Scientist: The target is bacterial excinuclease ABC subunit C.

Target sequence: MVLKTMKEKKYFTYMLRCCDNSLYSGYTTDLQKRLETHNEGKGAKYTRSRLPVTLVWYKEWKDEHTARSEEIKMKRLTKEQKEEK

Starting minibinder: QSKEEIEAELEEDIAILMERLIDLYEEYIDAVAEFAQAPGAPGVPTAEDIEEIREEIISLRKFILMYIIRLARVRAQ

Modelled complex:
């Protein structure tokens, strides 16, 4: 039997609040691990200079394509549009 | 939606995805350098951490390729 844990991936789109009050949006399959990576200073260059960061929004999607598409949409948003979430 | 609007959206999407890919490569390079300096030390990326970044790079490259193919199809119509 193929276990659903072996094939089940979770796909997340998320936003972090940075120390300078800016927002960073991203995609991950492991939200907890990714947040730890950011706060250890091992994430994206943007967040590494703006630690600590906190998770302020996320959404789980059923597939990778949707989650990555949503990340693109979020990265297009202006600061004002992101704050409305 | 016009052909030109679809092209412009795809081009912008690809640019966003390419910026993410560059960030991932930078994360990968930094992780490898850190590992090489102090393998096994607390707080240093493990070999598994590095492999996870590599896998994400590969996955993102495949996703970007889908967008490039879509753009090529739109341009050809």
């Amino acid at each position: 039997m193929v276990l659903k844990t072996m094939k089940e991936k979770k796909y997340f789109t998320y936003m972090l609040r940075c120390c300078d009050n800016s927002l960073y949006s991203g995609y991950t399959t492991d939200l907890q691990k990714r947040l730890e990576t950011h706060n250890e200073g091992k994430g994206a260059k943007y967040t590494r200079s703006r630690l600590p960061v906190t998770l302020v929004w996320y959404k789980e999607w059923k597939d990778e394509h949707t989650a990555r598409s949503e990340e693109i949409k979020m990265k297009r948003l202006t600061k004002e549009q992101k704050e409305e979430k | 939606q016009s052909k030109e609007e679809i092209e412009a959206e795809l081009e912008e999407d690809i640019a966003i995805l390419m910026e993410r890919l560059i960030d991932l490569y930078e994360e990968y390079i930094d992780a490898v350098a850190e590992f090489a300096q102090a393998p096994g030390a607390p707080g240093v990326p493990t070999a598994e951490d590095i492999e996870e970044i590599r896998e994400e790079i590969i996955s993102l490259r495949k996703f970007i390729l889908m967008y490039i193919i879509r753009l090529a199809r739109v341009r050809a119509q």

Every structure and outcome here is predicted, and none is measured.

The first round is I16E+G43Y+S59E+L60D. What happens?

Colleague: Binder Ile16 rests against target Ile72, Lys75 and Arg76. Binder Gly43 hydrogen-bonds to target Lys42, Ser59 to target Glu64 and Arg68, and Leu60 leans on that arginine. Predicted affinity falls sharply, with no reliable placement of the binder. Charging two hydrophobic contacts may be costly, but no swap is isolated.

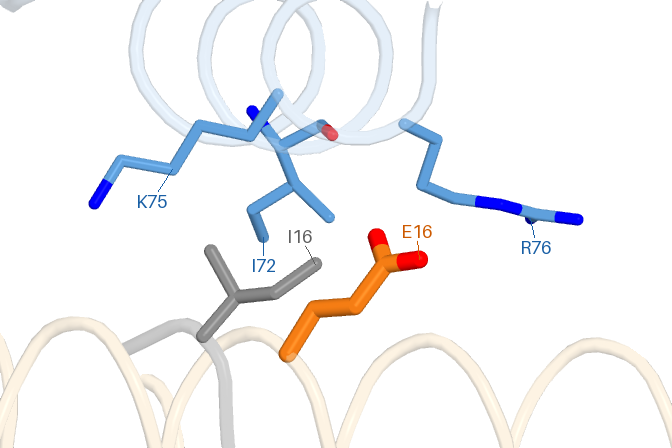
I16E beside target Ile72, Lys75 and Arg76, with the old side chain gray, the new one orange and target residues blue. Dashes in these pictures mark polar contacts in a single prediction; the text follows the consensus of the predictions, so the two can differ.

Scientist: What about M66Q?

Colleague: Binder Met66 only grazes target His65. Predicted binding is essentially unchanged. Glutamine is just as peripheral, and the start remains the running best.

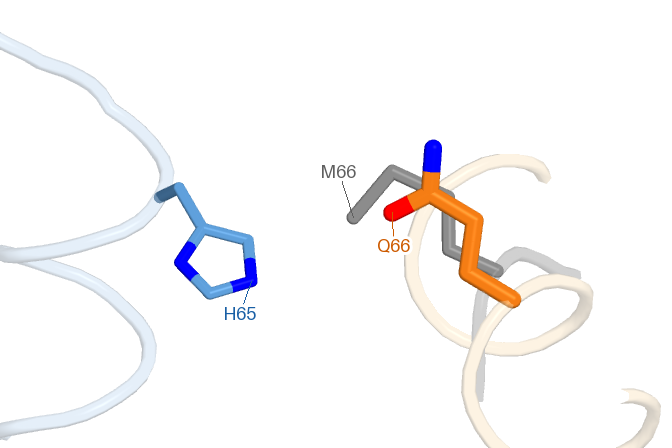
M66Q beside target His65.

Scientist: And D13W+I16W?

Colleague: Both binder residues touch target Ile72, and Asp13 forms a salt bridge with target Arg76. The pair brings a large predicted loss. The pose is uncertain, though two bulky rings may crowd this patch while removing a charge pair.

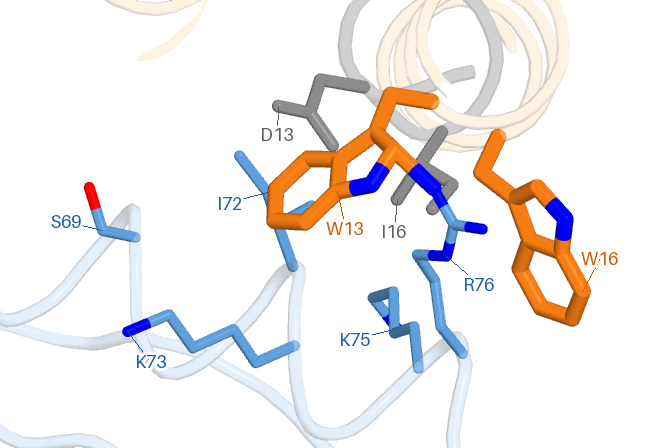
D13W+I16W near target Ile72, Lys75 and Arg76.

Scientist: What does L60E do alone?

Colleague: Binder Leu60 lies against target Arg68. The variant is predicted to bind more weakly. Glutamate does bridge to that arginine, while binder Arg20 comes near the same positive charge and pairs with target Glu71. Leucine's nonpolar contact may be worth more than a salt bridge here.

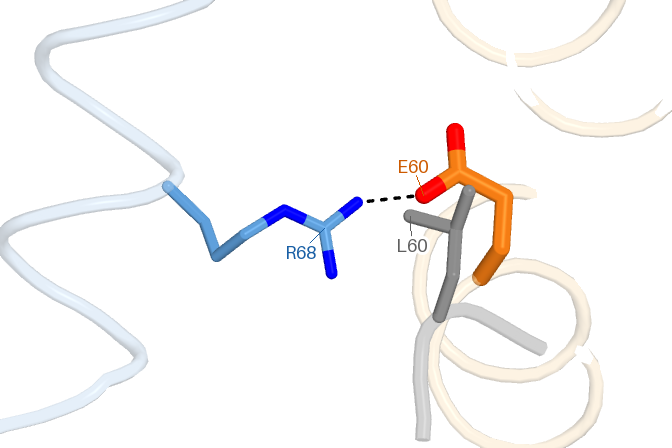
L60E beside target Arg68.

Scientist: How about E26W+E27Q?

Colleague: Binder Glu26 skims target Lys45 and Arg48, while Glu27 pairs with target Arg34 and hydrogen-bonds to the target's Ala44 backbone. These swaps are predicted to weaken binding. No dependable pose emerges; neutralizing Glu27 is one possible cause.

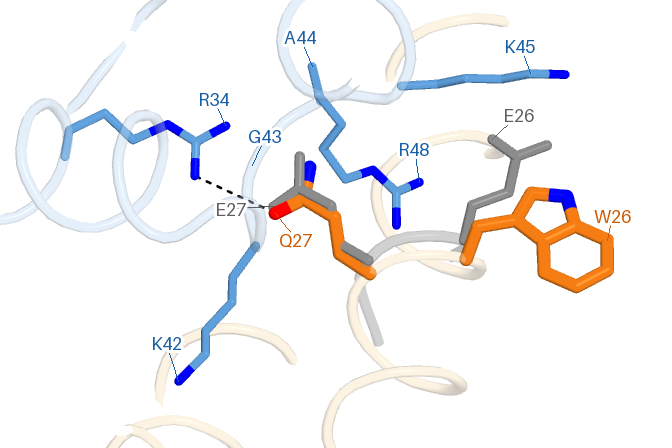
E26W+E27Q near target Arg34, Ala44, Lys45 and Arg48.

Scientist: And I16Y+L17Y?

Colleague: Both binder residues cover target Ile72. Predicted affinity holds about level. The tyrosines keep that contact and add hydrogen bonds to target Glu71 and the Arg68 backbone, but binder Glu9 and Glu12 leave target Arg76, perhaps cancelling the benefit.

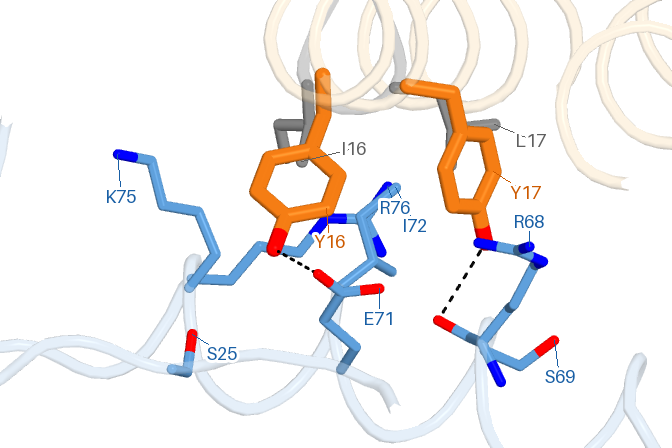
I16Y+L17Y near target Arg68, Glu71 and Ile72.

Scientist: What comes of D13Q+I16V?

Colleague: Binder Asp13 pairs with target Arg76, which binder Ile16 also touches. There is little predicted change. Both replacements still reach target Ile72, so the lost salt bridge seems dispensable in this setting.

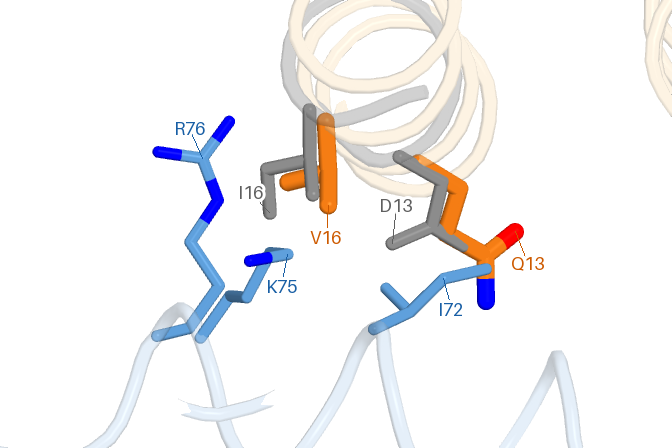
D13Q+I16V near target Ile72, Lys75 and Arg76.

Scientist: What about P45D, in the binder's loop?

Colleague: The proline sits against target Lys42. Predicted binding stays much the same. Aspartate adds a salt bridge to that lysine, but such pairs often earn little when water competes for them.

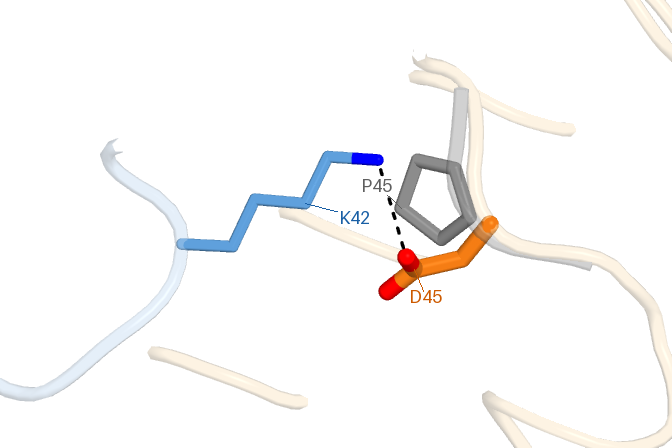
P45D beside target Lys42.

Scientist: And A41G?

Colleague: Binder Ala41, also in the loop, has no lasting target contact. The swap is predicted to be about neutral. Glycine finds no partner either, and the start is still the running best.

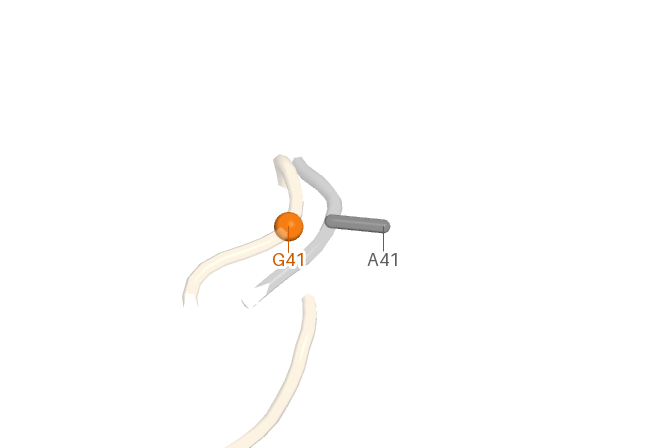
A41G, with no target residue close enough to draw.

Scientist: How does E26D+E56D fare?

Colleague: Binder Glu26 hardly reaches target Lys45 and Arg48, and Glu56 pairs with target Arg68. Predicted affinity rises, making this the running best. Asp56 keeps its pairing, Asp26 bridges to target Lys45, and binder Arg20 to target Glu71. The shorter acid may suit Lys45, although neither swap is tested alone.

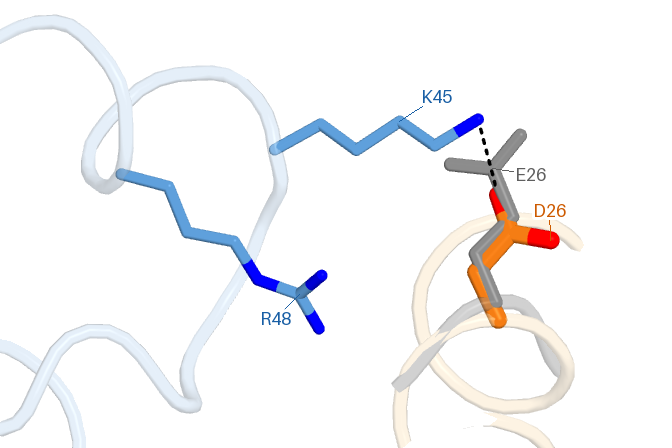
E26D near target Lys45 and Arg48.

Scientist: On that design, what does I6R+I22D+Q37A+E52D do?

Colleague: Of these binder residues, only Glu52 has a steady partner, target Lys33. The result is a large predicted gain, and all four swaps carry forward. Asp52 lacks that salt bridge here, but binder Asp22 and Asp23 both pair with target Lys45, and Asp23 also hydrogen-bonds to its backbone. Surrounding the lysine with acids plausibly helps, though the credit cannot be divided.

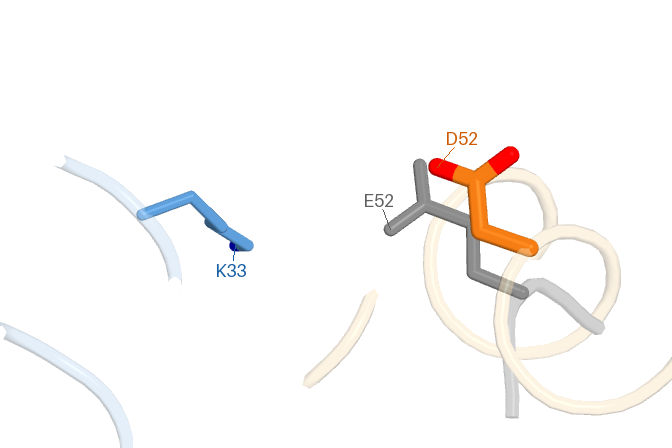
E52D near target Lys33.

Scientist: And D13E+D23E+L60K+F63V?

Colleague: Binder Asp13 and Asp23 pair with target Arg76 and Lys45, respectively. Binder Leu60 and Phe63 press against target Arg68, with Phe63 also reaching target His65 and Ile72. The variant is predicted to bind far more weakly, and its placement is unresolved. Lysine beside arginine and the missing aromatic ring are both suspects.

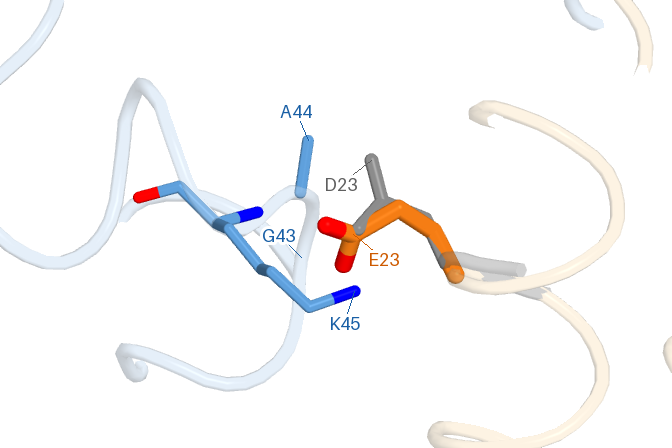
D23E, laid onto the earlier design's pose, near target Gly43, Ala44 and Lys45.

Scientist: What about D22E+G43S+S59R+Y67Q?

Colleague: In order, these binder residues contact target Lys45, Lys42, Glu64 and Ile72. Predicted affinity falls steeply. Ser43 preserves the backbone bond, and Arg59 pairs with target Glu64 but approaches target Lys9 and Arg68. Binder positions 22 and 23 lose their salt bridges, and Gln67 leaves target Ile72. Repulsion and lost contacts probably combine.

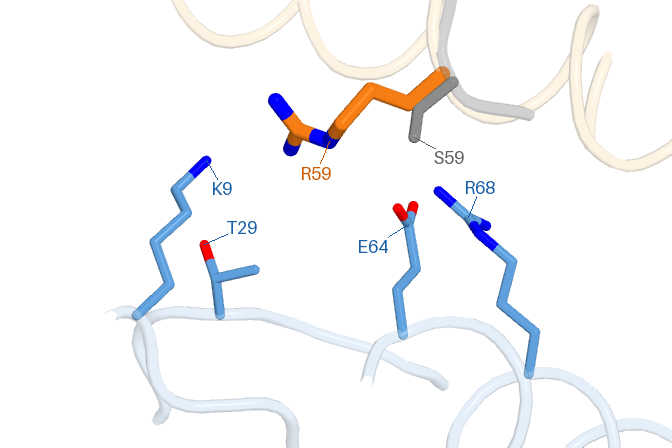
S59R near target Lys9, Glu64 and Arg68.

Scientist: And R20I?

Colleague: Binder Arg20 sits near another positive charge, target Arg34. This design is predicted to bind more tightly and becomes the running best. Ile20 nestles against target Glu71 and Lys75, and binder Glu12 pairs with target Arg76, although binder Asp22 and Asp23 lose their bridges to target Lys45. Trading repulsion for nonpolar contact is the likely benefit.

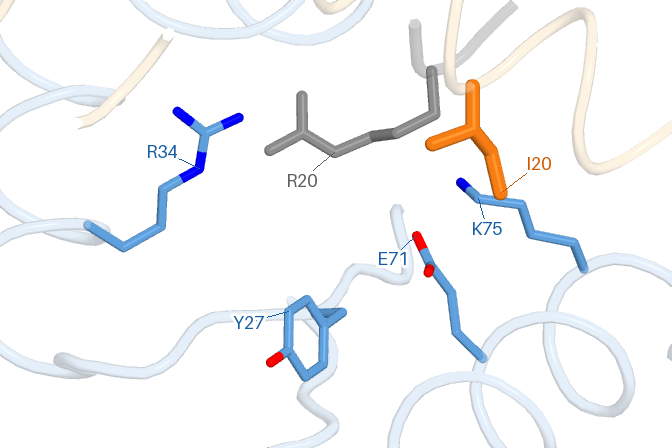
R20I near target Tyr27, Arg34, Glu71 and Lys75.

Scientist: How does E12H+D52E+L60Y+F63S compare?

Colleague: Binder Glu12 pairs with target Arg76, and Asp52 now with target Lys33, while binder Leu60 and Phe63 cover target Arg68. A large predicted loss follows. Glu52 keeps its bridge and Tyr60 adds hydrogen bonds to target Arg68 and Glu71, but His12 forms no bridge and Ser63 has no stable contact. Losing phenylalanine may again matter.

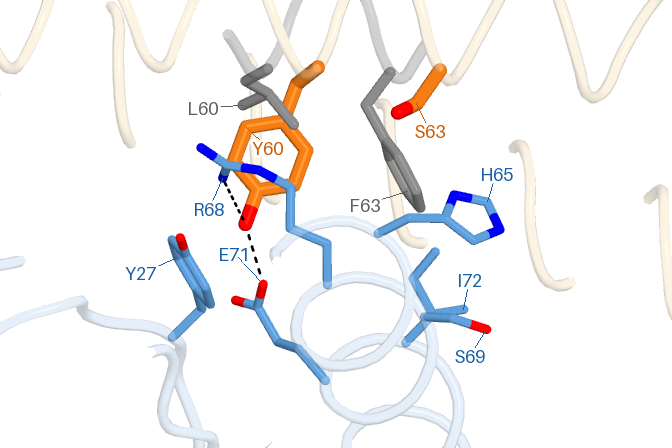
L60Y+F63S near target His65, Arg68, Glu71 and Ile72.

Scientist: What happens with I20R+Y28F+I29T+K62R?

Colleague: Binder Ile20 touches target Glu71 and Lys75; the other three have no regular target partner. The round is predicted to weaken binding. Arg20 is back beside target Arg34, and the restored bridges to target Lys45 apparently fail to compensate. That fits the single swap at position 20, though the others could contribute.

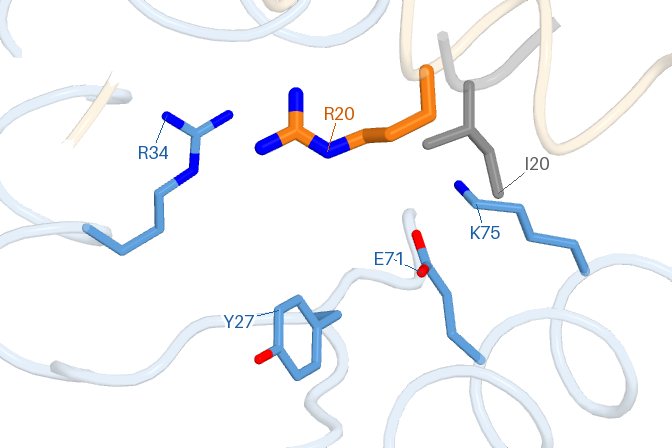
I20R near target Tyr27, Arg34, Glu71 and Lys75.

Scientist: And D13M+E27D?

Colleague: Binder Asp13 and Glu27 pair with target Arg76 and Arg34, respectively. Predicted affinity falls a long way. Both bridges vanish, Met13 merely brushes target Ile72, and Asp27 bonds to the backbone of target Lys45, which binder Asp26 releases. Since glutamine was tolerated at 13, the shorter reach at 27 may matter more, but this is not isolated.

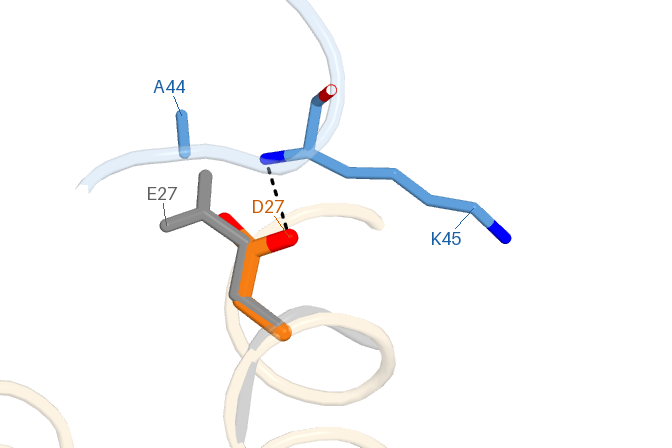
E27D, with the old binder laid onto the new pose, near target Ala44 and Lys45.

Scientist: What about D13K+E27I+D30S+R70D?

Colleague: The three binder acids pair with target Arg76, Arg34 and Arg48, in that order, while binder Arg70 grazes target His65. The predicted loss is large, with no trustworthy pose. Removing three acids that face arginines probably spoils the charge match.

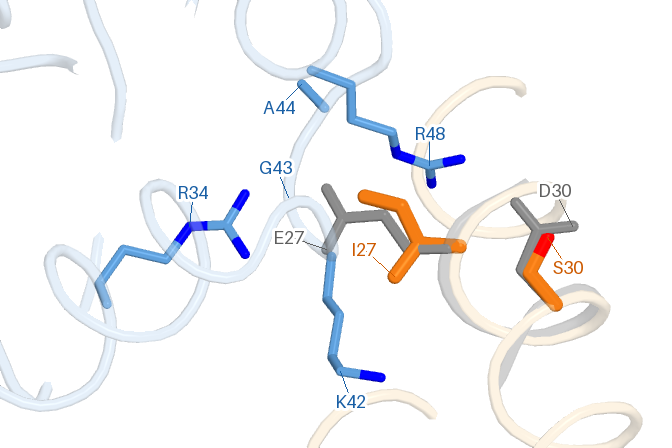
E27I+D30S, laid onto the earlier design's pose, near target Arg34, Ala44 and Arg48.

Scientist: Which design is best overall?

Colleague: The one carrying I6R+R20I+I22D+E26D+Q37A+E52D+E56D. It is predicted to bind far more tightly than the start, with a confidently modelled interface.

Final sequence: QSKEEREAELEEDIAILMEILDDLYDEYIDAVAEFAAAPGAPGVPTAEDIEDIREDIISLRKFILMYIIRLARVRAQ

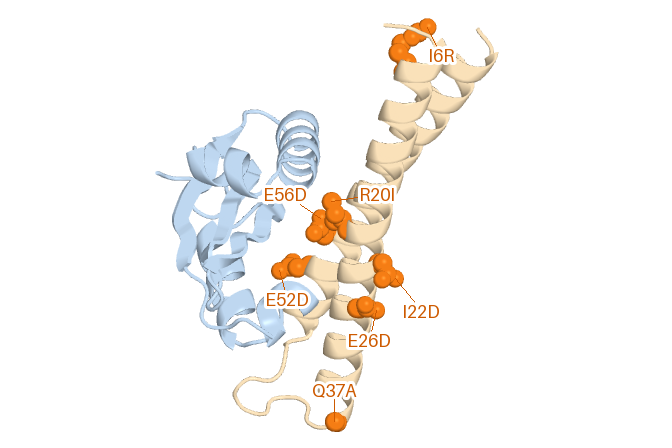
The final complex, with the target pale blue, the binder pale orange and side chains that differ from the start as orange spheres.

Scientist: So what does this target want from a binder?

Colleague: The predictions favor hydrophobic contacts bordered by acids. Binder Ile16, Leu17, Ile20, Leu60, Phe63 and Tyr67 cover the target helix around Arg68, Ile72 and Lys75. Positions 16 and 17 tolerate tyrosine, while single swaps favor isoleucine over arginine at 20 and leucine over glutamate at 60.

Among the acids, binder Glu12 and Asp13 meet target Arg76, and binder Asp49 and Asp52 meet target Lys33. Binder Asp26, Glu27, Asp30 and Glu34 pair with target Lys45, Arg34, Arg48 and Lys42, respectively. Length seems to count, with aspartate favored at 26 and glutamate at 27, though that evidence comes from combined swaps.

The predictions argue against placing positive charges beside the target's arginines, shrinking Phe63, putting tryptophans at both 13 and 16, or giving up a nonpolar contact just to add a salt bridge.